Researcher: The target is a bacterial YbjN domain-containing protein: MLARLQKIKEWLTALPCKATLDKEQKVLVVSLHEAILMIEARQYADEWLYLFTAPVSFYTRLTPELMRLLLSNSQHLHIGTPRVEEEGLYLRHTLFEDELNAQTLLKVVGNLAIASQNLTAHIISAFGGISPIEYFSRQR

The starting minibinder is: SRFTKEEYLRASSLFQEYLYERGELADFFIFYDGDTLVFVFSDGRLEKVRVGSLDEFLERLAERDPEAAEYMRERLR

Computed backbone of the complex, before any changes:
């Protein structure tokens, strides 16, 4: 799995981004302008999957209105499924190994970065919370 | 004559909506870095262009997708 993430890191040198491989957590952390992406490789049975996660906001009010917005407005997203976890909202996308190449990687990362930055601005304005950049800059 | 990050985010969201309504995935991405648009293309090519207004943003978009720019002009006041 680390070798697979190293290959992705090498492909990402074509983008104006900073990619850091966290060998302990086995995650590739990508910084592209104001967007943050986390990339993981997971094996399920005979197949490898690549999981792309972009945090959107933290400490946002989880109201029924927000849930309706995420479920309906996700139709403006070709790439990225909204997910609600403990402290945050995320966009996630998964590729099978045979779908992943240099071109599809750039498309997924680009679309996810744009979608997350746009959604972050809207979510914080309407429902509160803090941006991923602010959240991670506040860590311990 | 000022192109703010807030105006950029509104335009970016509207372009995303336009592509969605057309059933298309973007061939290029437009990021905003201070006073500079950064175009990222599907072949990995980068172009950087200074902009000072929404009209300049739309002109640059129209070079690649004139229908998107027209759609957006109608919806951006």

Where do they meet?

Modeller: The binder's first helix runs along target Gln117, Asn118 and the His76–His78 loop. Its strands cover target Gly110, Ala113 and Ile114, reaching Pro16 and His33. All structures and outcomes here are computed, with nothing measured in a lab.

Researcher: What do the binder swaps p.Glu24Leu + p.Phe29Trp + p.Ser42Leu do?

Modeller: Predicted affinity rises, making this variant the incumbent, the design that subsequent swaps build on. On the first strand, the larger Trp29 keeps phenylalanine's contacts and adds target Leu106. In the binder's loops, Leu42 rests against target Lys107, which serine only grazes, and Leu24 retains a backbone hydrogen bond to target His78. Extra nonpolar packing plausibly helps, though no swap is isolated.

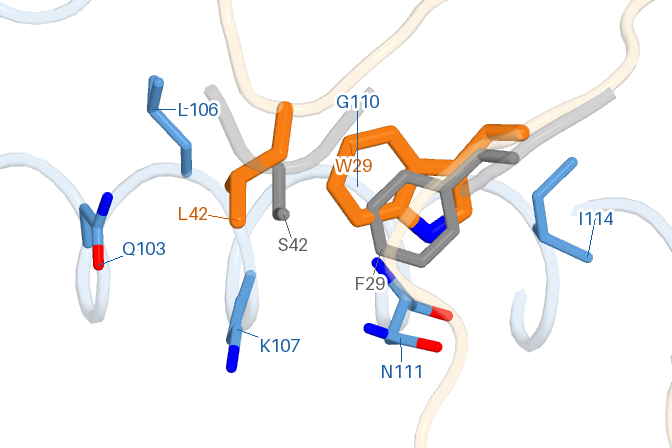
Swaps p.Phe29Trp + p.Ser42Leu near target Leu106, Lys107 and Ile114, with old side chains gray, new ones orange and target residues blue. These views use one predicted model apiece and draw its polar contacts as dashes; only those that persist from model to model count as bonds in the text.

Researcher: And p.Tyr20Phe + p.Val40Phe?

Modeller: Predicted affinity falls sharply, with no reliable placement of the binder. The incumbent's helical Tyr20 hydrogen-bonds to target Asn73, while its strand residue Val40 meets target Pro16. Removing the hydroxyl, crowding the proline, or both could be responsible.

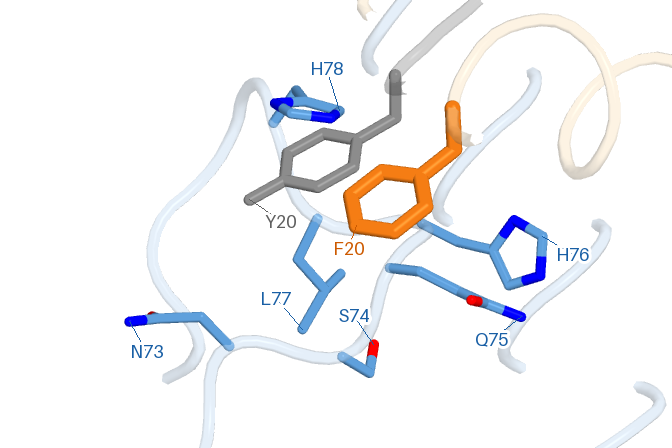
Swap p.Tyr20Phe beside target Asn73 and His76–His78.

Researcher: What about p.Leu9His + p.Leu19Tyr + p.Leu42Glu?

Modeller: This is a much poorer predicted binder, and its position is uncertain. The incumbent's helical Leu9 lies against target Gln117 and Ala121, Leu19 skims target His78, and Leu42 meets target Lys107. Polar replacements may spoil that packing, even though glutamate could in principle pair with lysine.

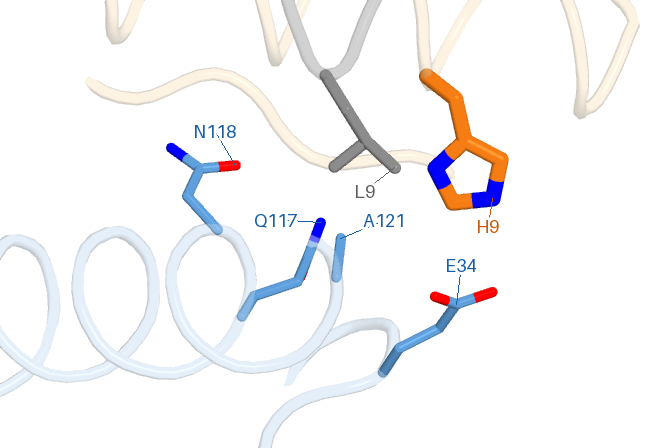
Swap p.Leu9His near target Gln117 and Ala121.

Researcher: How does p.Leu19Ala + p.Val38Leu fare?

Modeller: It is predicted to impair binding greatly. Binder Ala19 still grazes target His78, but strand position 38 trades packing against target His33 for a faint touch on Pro16. Binder Tyr32 gains a backbone hydrogen bond to target His33, while binder Ser12 loses one to target Asn118. The longer leucine may shift how the sheet sits.

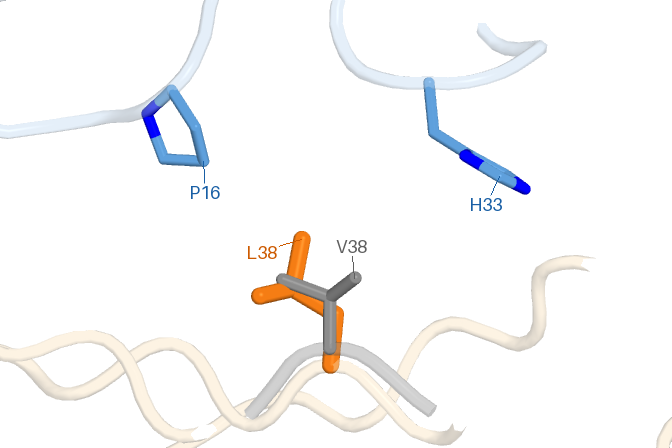
Swap p.Val38Leu with target Pro16 and His33.

Researcher: What happens with p.Glu17Met + p.Ile30Gln + p.Gly44Asp?

Modeller: Predicted affinity falls steeply, leaving no trustworthy complex. The incumbent's helical Glu17 leans on target His76, whereas its strand residues Ile30 and Gly44 hardly reach the target. Polar side chains there might disturb the binder's own sheet.

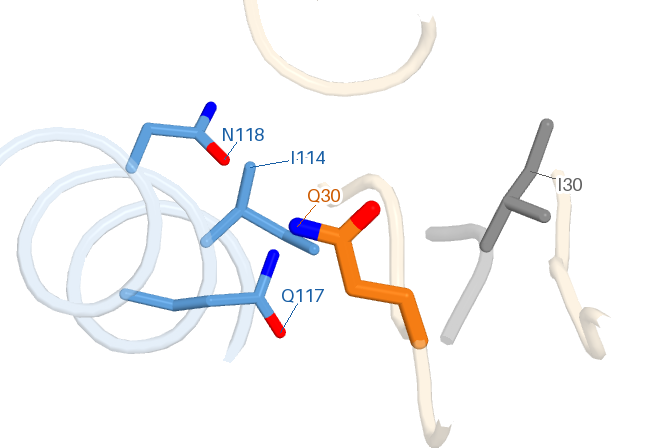
Swap p.Ile30Gln overlaid on the incumbent's pose, near target Ile114, Gln117 and Asn118.

Researcher: And p.Leu9Gln + p.Gln16Arg?

Modeller: The variant is a far poorer predicted binder, without a dependable arrangement. The incumbent's helical Gln16 hydrogen-bonds to target Asn118 and the backbone of Gln75 and His76. Long, charged arginine may not fit that network, and glutamine makes binder position 9 less suited to nonpolar packing.

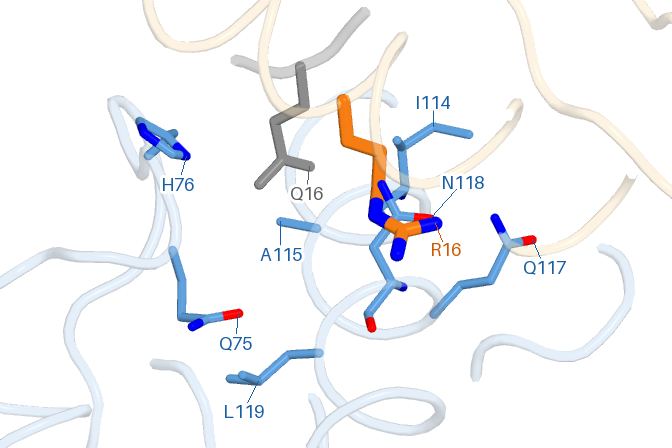
Swap p.Gln16Arg overlaid on the incumbent's pose, among target Gln75, His76 and Asn118.

Researcher: What of p.Tyr20Arg + p.Trp29Phe?

Modeller: Together they are predicted to impair binding severely, and the new contacts are uncertain. The binder gives up the ring lying against target His76–His78 and shrinks the one reaching target Leu106. Since the starting design docks with Phe29, suspicion leans toward arginine.

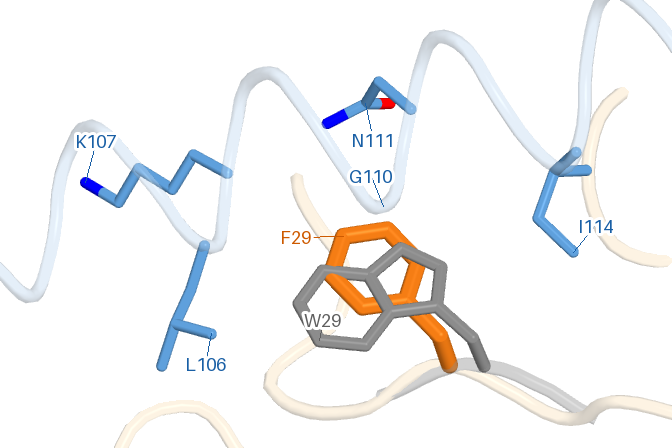
Swap p.Trp29Phe by target Leu106, Gly110 and Ile114.

Researcher: How about p.Lys5Arg + p.Leu46Met?

Modeller: This is a better predicted binder and becomes the incumbent. On the binder's helix, Arg5 keeps the salt bridge to target Glu34, and on its third strand, Met46 keeps the packing against target Pro16. Binder Ser12 loses a backbone hydrogen bond to target Asn118. Arginine's broad charged group or methionine's flexibility may fit better, but the contacts do not explain the gain.

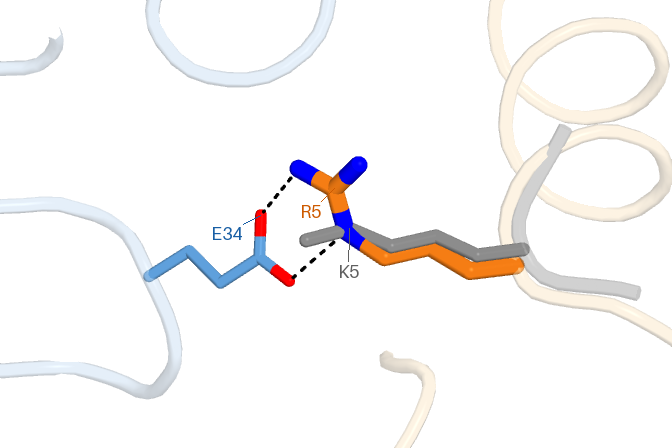
Swap p.Lys5Arg opposite target Glu34.

Researcher: What does p.Ser13Arg + p.Tyr20Arg + p.Leu24Glu do?

Modeller: Predicted affinity falls a long way. Binder Arg13, on the helix, gains packing against target Asn118, but Arg20 meets target Ser74 in place of tyrosine's partners, and Glu24 has no lasting contact. Binder Gln16 also loses its bonds to the target backbone, suggesting a loosened hold on that loop.

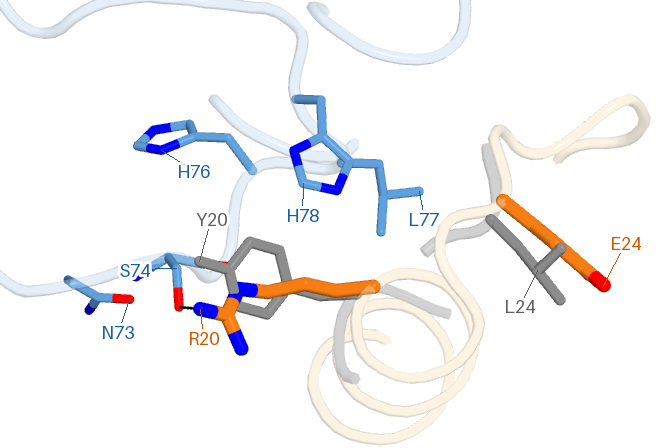
Swaps p.Tyr20Arg + p.Leu24Glu near target Asn73, Ser74 and His78.

Researcher: And p.Ser12Leu + p.Leu24Gln + p.Phe31Val?

Modeller: These are predicted to impair binding heavily, and no clear docking emerges. Leucine cannot reproduce the side-chain hydrogen bonding available to the binder's helical Ser12, which partners target Asn118. Valine probably underfills the space that the binder's strand residue Phe31 occupies against target Leu32, His33, Ala113 and Ile114. Binder Leu24 has little contact to lose.

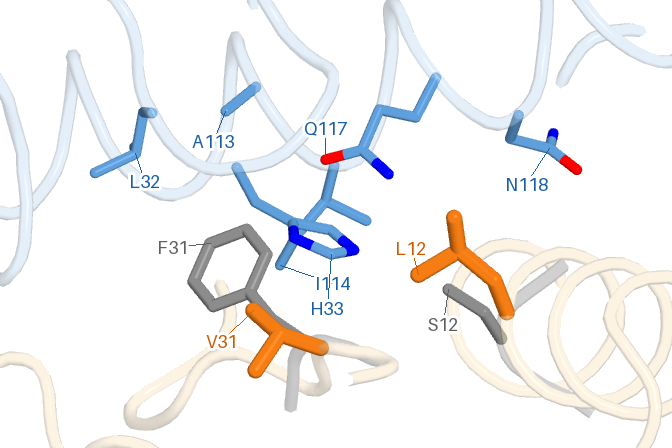
Swaps p.Ser12Leu + p.Phe31Val with target Leu32, His33, Ile114 and Asn118.

Researcher: What comes of p.Ser13Ala + p.Ala26Val?

Modeller: A much poorer predicted binder, with no settled position. The incumbent's Ser13 only brushes target Asn118, but its loop residue Ala26 makes a backbone hydrogen bond to target Asn111. Branched valine might distort that loop.

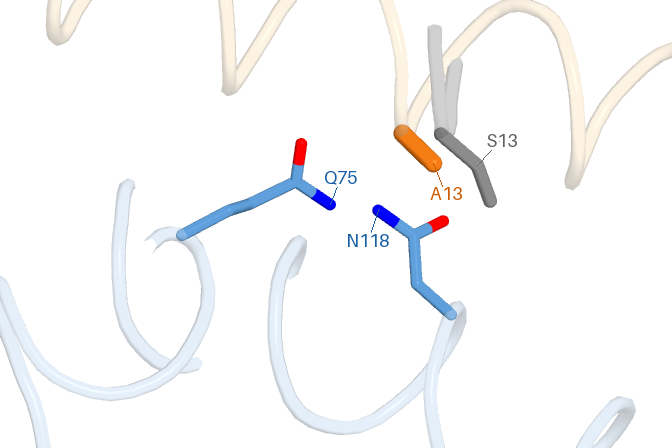
Swap p.Ser13Ala near target Gln75 and Asn118.

Researcher: And of p.Ser13Asn + p.Ala26His + p.Ile30Met?

Modeller: Predicted affinity falls drastically, and the complex is unresolved. Binder positions 13 and 30 make only marginal contact, so bulk at 26, beside target Asn111, is a plausible but unisolated cause.

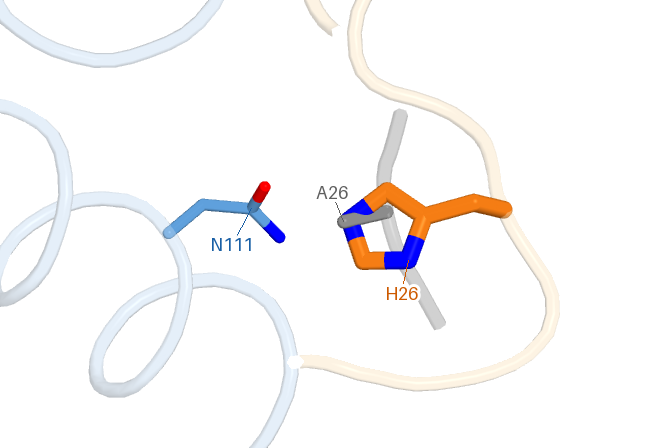
Swap p.Ala26His overlaid on the incumbent's pose, beside target Asn111.

Researcher: How does p.Leu19Gln + p.Leu25Pro + p.Leu42Ser compare?

Modeller: It is a poorer predicted binder. Binder Gln19 gains a backbone hydrogen bond to target His78, but loop position 25 leaves target Ile79 and Asn111 for His78. Binder Ser42 keeps target Lys107 while losing Gln103. The lost leucine packing seems to outweigh the new bond.

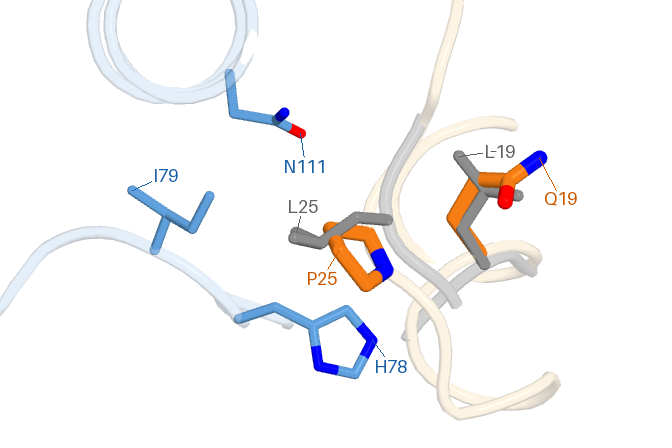
Swaps p.Leu19Gln + p.Leu25Pro around target His78, Ile79 and Asn111.

Researcher: What about p.Tyr20Asp + p.Leu25Tyr + p.Leu42Asn?

Modeller: Predicted affinity falls sharply, with no credible placement. Aspartate lacks the ring that covers target His76–His78, tyrosine may crowd target Ile79, and asparagine offers less nonpolar surface to target Gln103 and Lys107. Any of these could contribute.

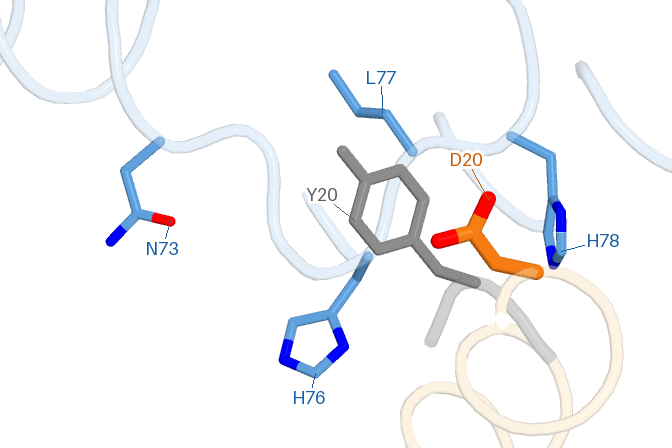
Swap p.Tyr20Asp facing target Asn73 and His76–His78.

Researcher: And p.Glu17Gln + p.Leu24Ile + p.Leu25Ala?

Modeller: The combination is predicted to impair binding greatly. Binder Gln17 still meets target His76, Ile24 gains a backbone hydrogen bond to target His78, and Trp29 gains a hydrogen bond to target Asn111. However, binder Ala25 loses the packing against target Ile79 and Asn111, and binder Gln16 loses its bond to target His76. Alanine is probably too short here.

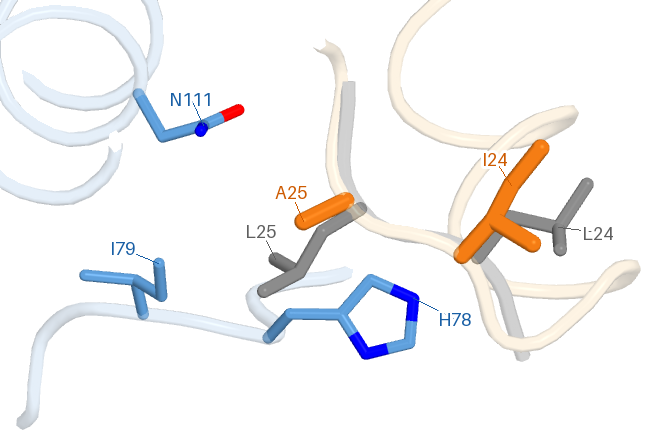
Swaps p.Leu24Ile + p.Leu25Ala by target His78, Ile79 and Asn111.

Researcher: Where does p.Tyr20Arg + p.Phe31Ser land?

Modeller: It is a far poorer predicted binder and cannot be placed reliably. Both swaps remove aromatic rings, one from the target's His76 loop and one from its Leu32 and Ile114 patch, probably weakening separate anchors.

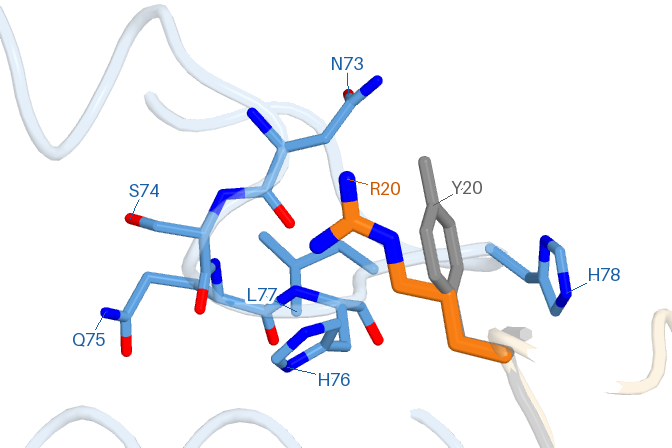
Swap p.Tyr20Arg overlaid on the incumbent's pose, along target Asn73–His78.

Researcher: What does p.Leu19Trp + p.Ile30Ala give?

Modeller: Predicted affinity falls steeply, and the docking is uncertain. The incumbent's Leu19 and Ile30 only skim target His78 and Ile114 respectively, so direct contacts explain little. The size changes may upset the binder's internal packing.

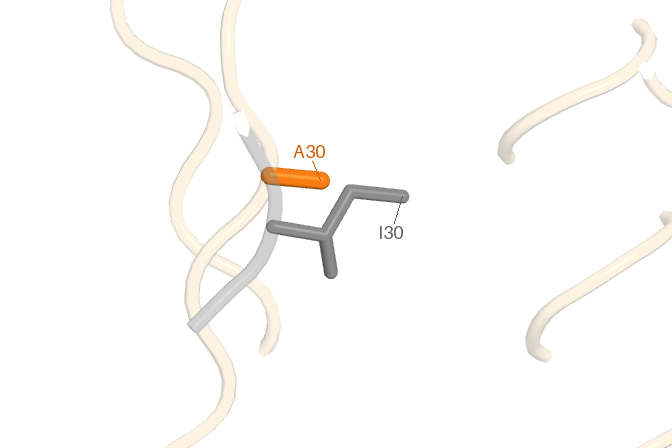
Swap p.Ile30Ala, with no target residue close enough to draw.

Researcher: And p.Ser13Ala + p.Leu19Met?

Modeller: These are predicted to impair binding. Both helix positions keep their faint contacts, yet binder Tyr20 loses its hydrogen bond to target Asn73 and binder Val38 leaves target His33, suggesting an indirect shift. Because Ala13 permits docking here, Val26 looks the likelier culprit in their earlier pairing.

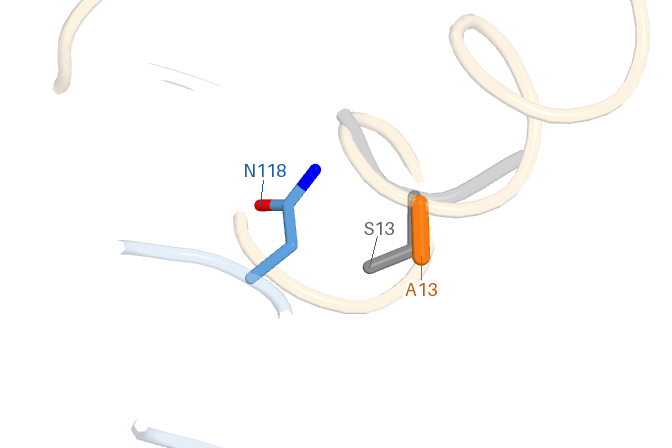
Swap p.Ser13Ala next to target Asn118.

Researcher: Which design is best overall?

Modeller: The incumbent carrying p.Lys5Arg + p.Glu24Leu + p.Phe29Trp + p.Ser42Leu + p.Leu46Met. It is a far better predicted binder than the start, with a confidently modelled interface.

Its sequence is: SRFTREEYLRASSLFQEYLYERGLLADFWIFYDGDTLVFVFLDGRMEKVRVGSLDEFLERLAERDPEAAEYMRERLR

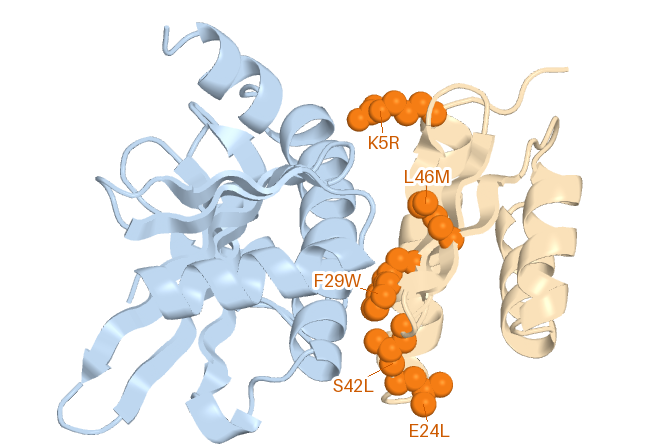
The final complex, with the target pale blue, the binder pale orange and side chains differing from the start as orange spheres.

Researcher: What does this target want from a binder?

Modeller: The predictions favor aromatic anchors: binder Tyr20 against target Asn73 and His76–His78, Trp29 over target Leu106 and Gly110, and Phe31 by target Leu32 and Ile114. Around them, they favor nonpolar packing from binder Leu9, Leu25, Val38, Val40, Leu42 and Met46. The binder's helix supplies polar partners: positive Arg5 for target Glu34, Tyr8 for target Gln117, and Ser12 and Gln16 for target Asn118.

They disfavor charge at binder position 20, shrinking 25 or 31, enlarging 26, 38 or 40, and treating Leu19 or Ile30 as free to vary because they hardly meet the target. Since the swaps come in groups, each single-position preference remains an inference.